# Fitting a nanobody to a helical surface of CHCHD7

This site asked a binder to cover hydrophobic patches while satisfying the glutamates and basic residues around them. It lay mostly on helices of coiled-coil-helix-coiled-coil-helix domain-containing protein 7 (CHCHD7) from Xenopus tropicalis.

Target sequence: MMSRNRRMRDLDSNPCLEETDASTKCMDDNRYEKDLCTPYFVKYKNCRKFWNGIMVTRRREGTVPYMPTAEERKHILESMKSLPY

Starting nanobody: QGQLVESGGGLVQPGGSLRLSCADAGDIENILNSAWYRQAPGKERELVARIYRNGYIVYADFVKGRFTISRDNAKSTLYLQMNSLKPEDTAMYYCARPASLGPFSFKVYWGQGTRVTVSA

Co-folded model of the target and the binder:
């Protein structure tokens, strides 16, 4: 399987790209048996849920951009007591 | 509790300096960052500066080089050193601490604000 190219501008606006790719790889590796890939789907779902919560919080604060950049997202995750996904 | 108390605001001439302080009188757990926001009359609230738990700092573009955010973890106190103040810096300044109540639940603790007026 060839490496996927990612555009730099997509990284700032699109959280959960790694989780999407991991889910895709799991399905490709397992003949599209989704039951074998449930942990990856749960991780993706929780990733989206977490960043939506952060976005709502930033909107309430008056912080733009509402979706943090890829760099700032690293620092947000490091500030959590434990990984949220 | 989550009670934040700002101080250090006042009236200052253009080019002057002020140091804002924000004391945390409570035991707010799971703080993600500590930040200063400001709101001028007729404008929306905007970020001034933020410091994350790991020490990473973000400044708004308008601040560049004039303000410095810092903290004293031993005293649970957040600071904003404001130098080279301009009339457009006139605003109510608020301290904020976003906290995680769970992996998908958040709350922002706010202070009451301290007024900064920059005028000749």
């Amino acid at each position: 399987m060839m490496s996927r190219n990612r555009r730099m501008r997509d990284l700032d606006s699109n959280p959960c790209l790694e989780e999407t790719d991991a889910s895709t790889k799991c399905m490709d590796d397992n003949r599209y048996e989704k039951d074998l890939c449930t942990p990856y789907f749960v991780k993706y779902k929780n990733c989206r849920k977490f960043w939506n919560g952060i976005m709502v919080t930033r909107r309430r604060e008056g912080t733009v951009p509402y979706m943090p950049t890829a760099e700032e997202r690293k620092h947000i995750l490091e500030s959590m007591k434990s990984l949220p996904y | 509790q989550g009670q934040l108390v700002e101080s250090g605001g006042g009236l200052v001439q253009p080019g002057g300096s002020l140091r804002l302080s924000c004391a945390d009188a409570g035991d707010i757990e799971n703080i993600l960052n500590s930040a200063w926001y400001r709101q001028a009359p007729g404008k929306e609230r905007e970020l001034v500066a933020r410091i994350y738990r790991n020490g990473y700092i973000v400044y708004a573009d308008f601040v560049k080089g004039r303000f410095t955010i810092s903290r004293d973890n031993a005293k649970s106190t957040l600071y904003l050193q404001m130098n080279s103040l301009k009339p457009e810096d006139t605003a109510m300044y608020y301290c904020a601490r976003p906290a995680s109540l769970g992996p998908f639940s958040f709350k922002v603790y706010w202070g009451q604000g301290t007024r900064v007026t920059v005028s000749a």

All structures and effects on binding came from computation, not experiment. Numbering is sequential along each chain, and residues belong to the nanobody unless marked as the target's.

Initially, CDR2 lay along the target helix spanning Glu71 to Ser79, CDR3 covered target Phe50 and Ile54, and framework residues surrounded target Glu61. Each round modified the template, meaning the best design so far.

## 1. Positions 53 and 98

Glycine in place of Arg53 (CDR2) and phenylalanine in place of Pro98 (CDR3) were predicted to weaken binding greatly and were discarded. Arg53 had hydrogen-bonded to target Ser79, while Pro98 had grazed target Glu61. The variant could not be placed reliably, so its contacts offered no explanation.

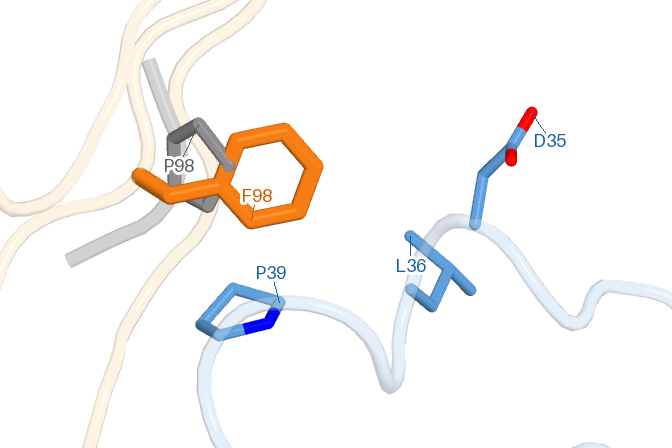
Phenylalanine (orange) in place of Pro98 (gray), with target Asp35, Leu36 and Pro39 (blue) and the old binder overlaid on the new pose. Only one of the repeated predictions is pictured each time, with dashes for its possible hydrogen bonds; the text counts only contacts that most of the models share.

## 2. Positions 33, 100, 103 and 108

This round put glycine in place of Asn33 in CDR1 and, in CDR3, alanine in place of Ser100, arginine in place of Pro103 and threonine in place of Val108. The set was predicted to strengthen binding and became the template.

Arg103 hydrogen-bonded to the backbone of target Pro84, where proline had only rested, and Thr108 added a hydrogen bond to target Glu61 that valine's side chain could not offer. Position 33 made no lasting contact before or after. Ala100 gave up target Met80, which Ile31 picked up, while Leu32 shifted from target Ser79 and Met80 to target Ile54. No single replacement could be credited.

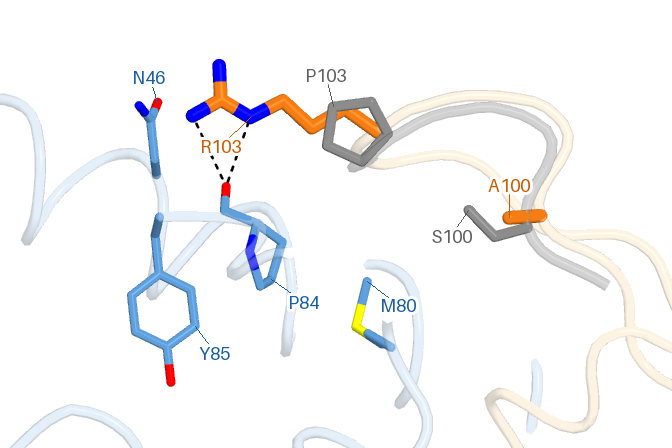
Arginine in place of Pro103 and alanine in place of Ser100, with target Asn46, Met80, Pro84 and Tyr85.

## 3. Positions 31, 50, 54 and 104

Methionine in place of Ile31, glutamine in place of Arg50, arginine in place of Asn54 and tyrosine in place of Phe104 were together predicted to be harmless, but were not adopted. The tyrosine kept phenylalanine's packing and added hydrogen bonds to target Asn46 and Pro84. Losses may have offset this: Arg50's salt bridge to target Glu61, Asn54's hydrogen bonds to target His75 and Glu78, and Ile31's contact with target Met80.

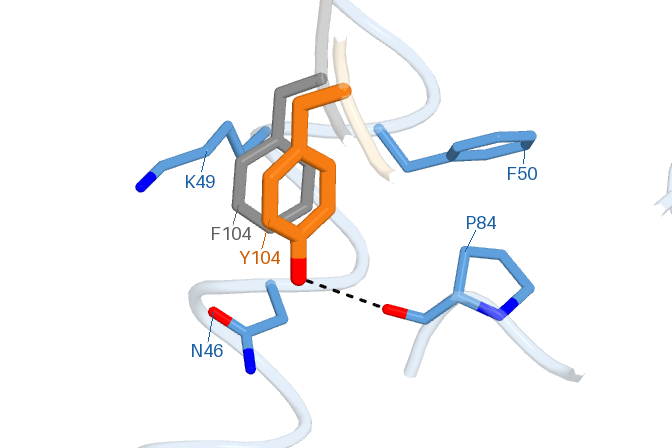
Tyrosine in place of Phe104, with target Asn46, Lys49, Phe50 and Pro84.

## 4. Positions 103 and 104

In CDR3, leucine in place of Arg103 and histidine in place of Phe104 were predicted to be harmful, so the template stood. Leucine traded the hydrogen bond to target Pro84 for nonpolar contact. Phe104 had covered target Asn46, Lys49 and Phe50, whereas the smaller, more polar histidine reached only the lysine. Either loss could have mattered.

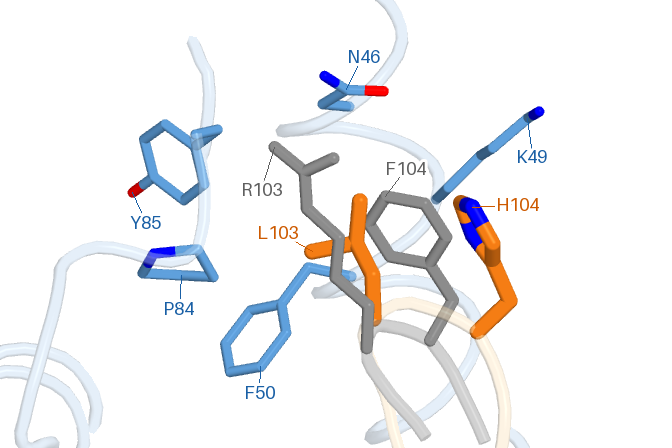
Leucine in place of Arg103 and histidine in place of Phe104, with target Asn46, Lys49, Phe50, Pro84 and Tyr85.

## 5. Positions 56 and 103

With glutamine in place of Tyr56 (CDR2) and valine in place of Arg103, binding was predicted to weaken sharply, and neither was kept. No trustworthy pose emerged. Removing the ring that had lain against target Glu71 and His75 was a plausible cause, though arginine's hydrogen-bonding group went too.

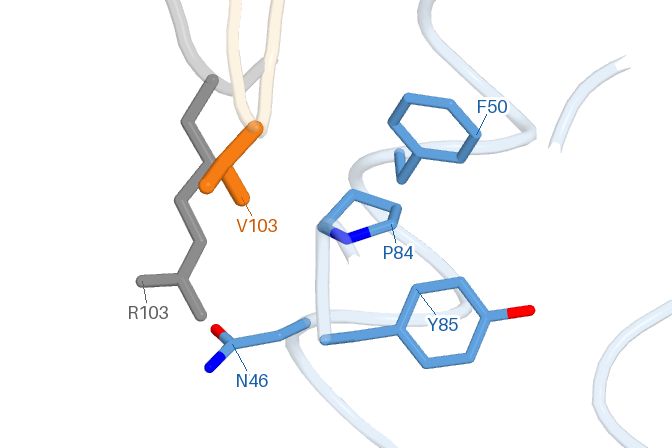
Valine in place of Arg103, with target Asn46, Phe50, Pro84 and Tyr85.

## 6. Positions 54 and 106

Threonine in place of Asn54 (CDR2) and histidine in place of Phe106 (CDR3) were predicted to be slightly helpful, and both entered the template. Threonine kept the hydrogen bond to target His75 and leaned against target Glu78 instead of bonding to it. Histidine held target Ile54 but released target Phe50, Gly53 and Thr57, so one replacement may have masked a cost of the other.

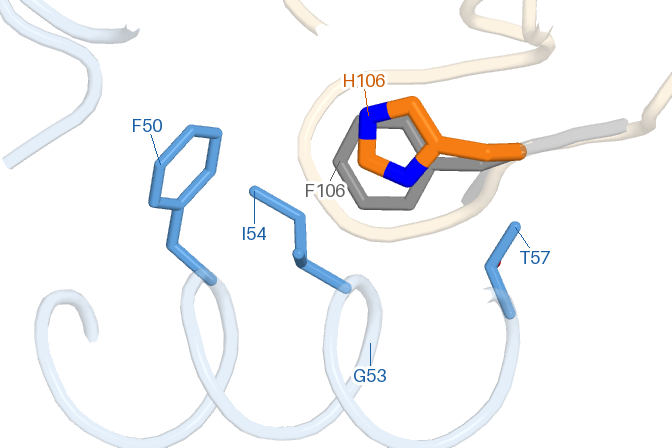
Histidine in place of Phe106, with target Phe50, Gly53, Ile54 and Thr57.

## 7. Positions 52 and 56

Aspartate in place of Tyr52 and histidine in place of Tyr56 were predicted to be very harmful and were dropped. Between them, these CDR2 tyrosines had covered target Glu71, Glu72, His75 and Ile76. The new pose was uncertain, but shrinking that aromatic surface and bringing a carboxylate toward glutamates probably suited the helix poorly.

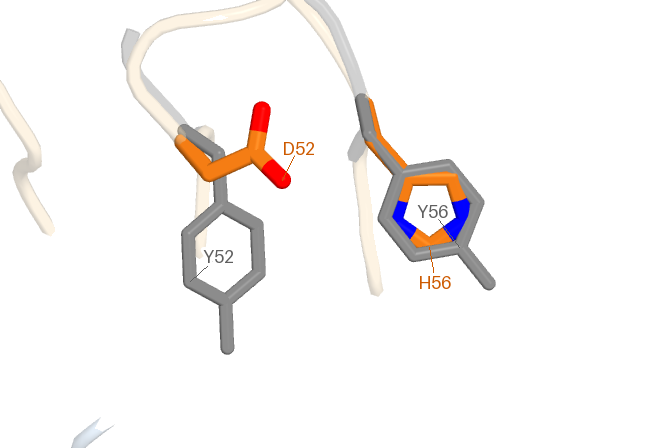
Aspartate in place of Tyr52 and histidine in place of Tyr56, with the old binder overlaid on the new pose.

## 8. Positions 53 and 103

Histidine in place of Arg53, paired with alanine in place of Arg103, was predicted to weaken binding, leaving the template unchanged. The arginines' hydrogen bonds to the target backbone at Ser79 and Pro84 disappeared. Ile31 and Leu32 also lost hydrophobic contacts with target Met80, Ile54 and Ile76, so the cost may have been partly indirect.

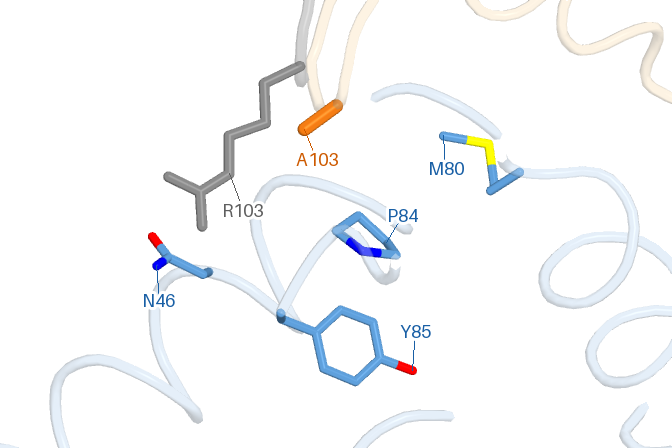
Alanine in place of Arg103, with target Asn46, Met80, Pro84 and Tyr85.

## 9. Positions 31 and 53

Proline in place of Ile31 and glycine in place of Arg53 left predicted binding about level and were not carried forward. Proline, also nonpolar, covered target Ser79 and Met80 as isoleucine had. Glycine lost the hydrogen bond to target Ser79, suggesting that this bond was dispensable and that Phe98 had been the likelier problem in round 1.

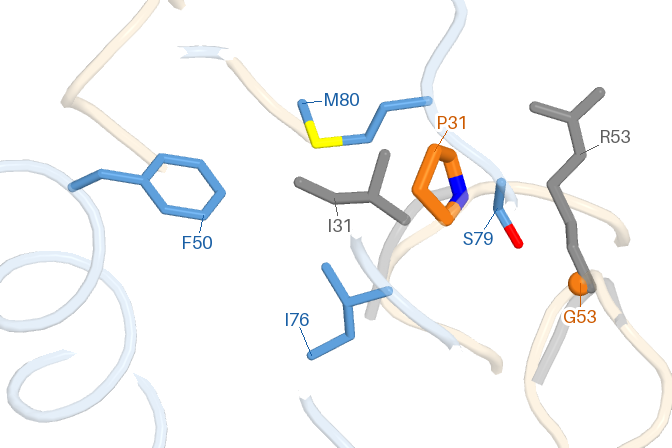
Proline in place of Ile31 and glycine in place of Arg53, with target Phe50, Ile76, Ser79 and Met80.

## 10. Positions 32, 56, 98 and 103

Next came tryptophan in place of Leu32, serine in place of Tyr56, arginine in place of Pro98 and isoleucine in place of Arg103. Together they were predicted to weaken binding greatly and were rejected.

Tryptophan extended leucine's packing to target Ser79 and Met80. Arg98 formed a salt bridge with target Glu61, but Arg50 lost its own. Serine surrendered the ring's contacts with target Glu71 and Glu72, and isoleucine lost the hydrogen bond to target Pro84. The new contacts apparently could not compensate.

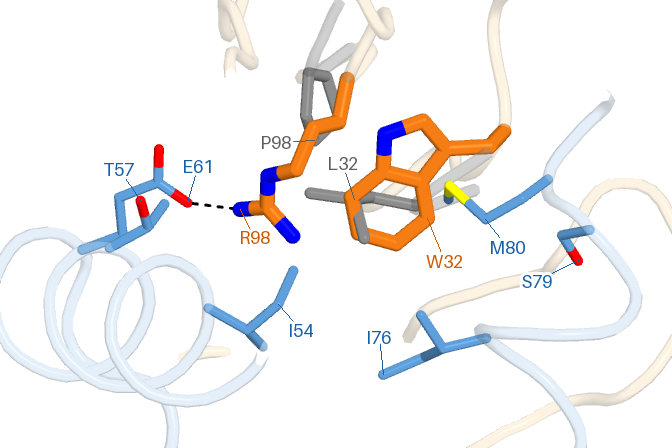
Tryptophan in place of Leu32 and arginine in place of Pro98, with target Ile54, Thr57, Glu61, Ile76, Ser79 and Met80 and the old binder overlaid on the new pose.

## 11. Position 54

Restoring asparagine in place of Thr54 was predicted to be harmful, so threonine stayed. Asparagine regained a hydrogen bond to target Glu78 but lost close packing there and on target His75, while Leu32, Tyr52 and Tyr56 also shed contacts. Threonine's branched shape seemed worth more than the extra bond.

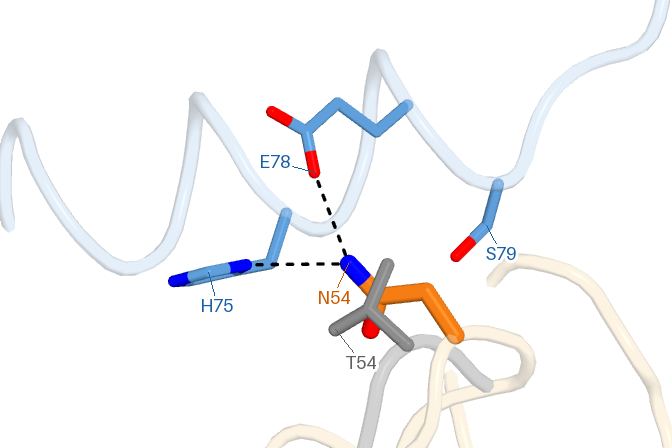
Asparagine in place of Thr54, with target His75, Glu78 and Ser79.

## 12. Position 106

Phenylalanine in place of His106 was predicted to strengthen binding slightly and joined the template. Histidine had touched only target Ile54, whereas the larger, nonpolar ring also recovered target Phe50, Gly53 and Thr57. It probably fitted the open surface left by the target's glycine.

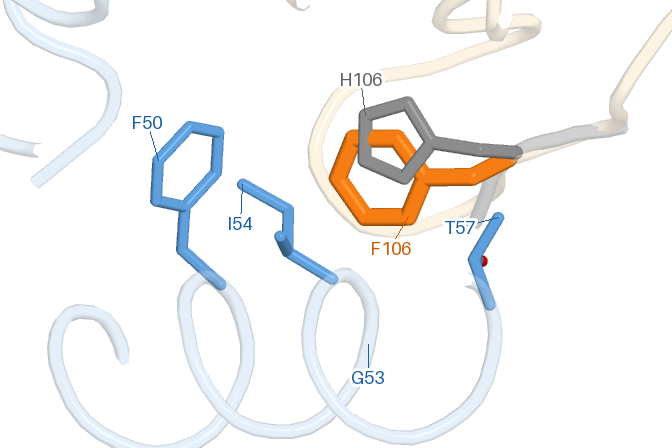
Phenylalanine in place of His106, with target Phe50, Gly53, Ile54 and Thr57.

## 13. Positions 29 and 53

Proline in place of Glu29 (CDR1) and leucine in place of Arg53 were predicted to be harmless, without displacing the template. Neither residue at position 29 engaged the target steadily. Leucine still lay against target Ser79, and arginine's hydrogen bond again appeared optional.

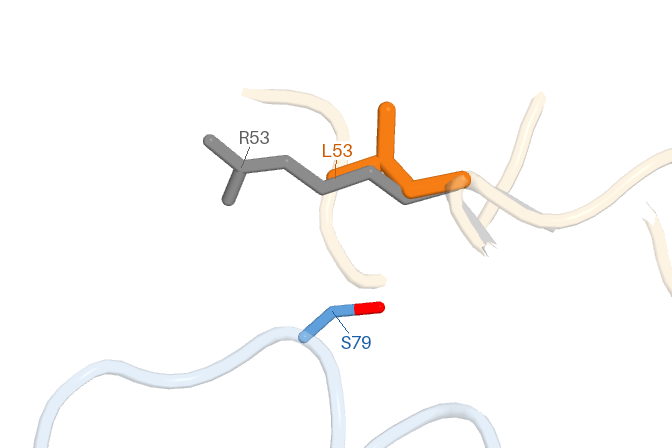
Leucine in place of Arg53, with target Ser79.

## 14. Positions 103 and 108

Returning proline in place of Arg103 and valine in place of Thr108 was predicted to be neutral, and the template was retained. Hydrogen bonds to target Pro84 and Glu61 vanished, though valine still touched the glutamate. This hinted that Gly33 or Ala100 had contributed in round 2, although direct contacts did not explain how.

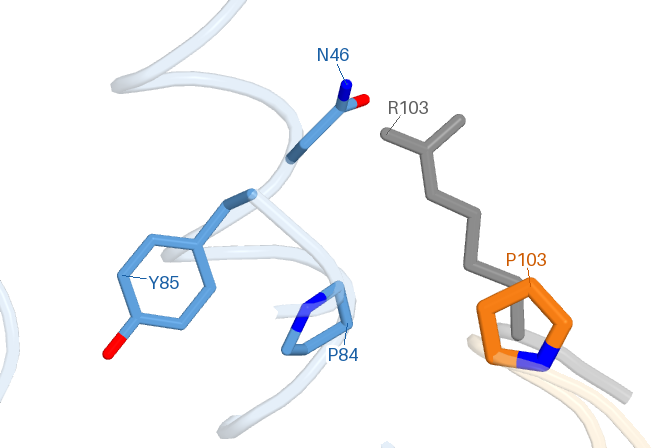
Proline in place of Arg103, with target Asn46, Pro84 and Tyr85.

## The resulting design and the target's preferences

The best design came from round 12 and was predicted to bind far better than the start. It carried Gly33, Thr54, Ala100, Arg103 and Thr108, and its interface was modelled with confidence.

Final nanobody: QGQLVESGGGLVQPGGSLRLSCADAGDIENILGSAWYRQAPGKERELVARIYRTGYIVYADFVKGRFTISRDNAKSTLYLQMNSLKPEDTAMYYCARPAALGRFSFKTYWGQGTRVTVSA

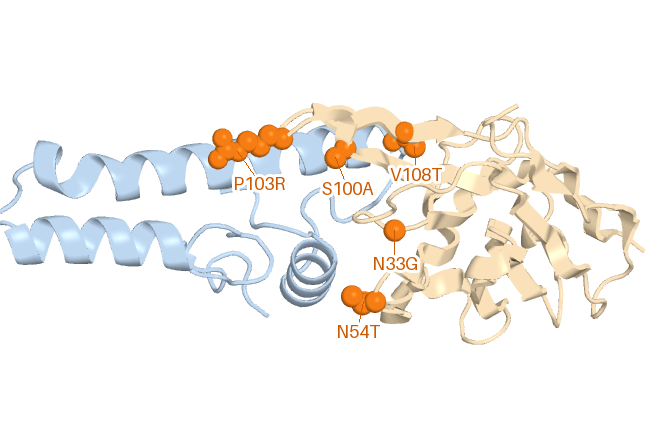
The final complex, with the target pale blue, the nanobody pale orange and side chains that differ from the start as orange spheres.

The predictions favored aromatic cover on both helical stretches: Tyr52 and Tyr56 over target Glu71 to Ile76, and Phe104 and Phe106 around target Phe50. Single replacements supported threonine over asparagine at 54 and, slightly, phenylalanine over histidine at 106, while other preferences were inferred from combinations. Nonpolar residues at 31 and 32 covered target Met80, Ile54 and Ile76, and Tyr37, Arg45 and Arg50 supplied polar partners around target Glu61.

Position 53 tolerated glycine or leucine, and 103 tolerated proline, although every combination with another aliphatic residue at 103 fared worse. The predictions argued against combinations that removed the CDR2 tyrosines, put histidine at 104 or introduced a bulky side chain in place of Pro98.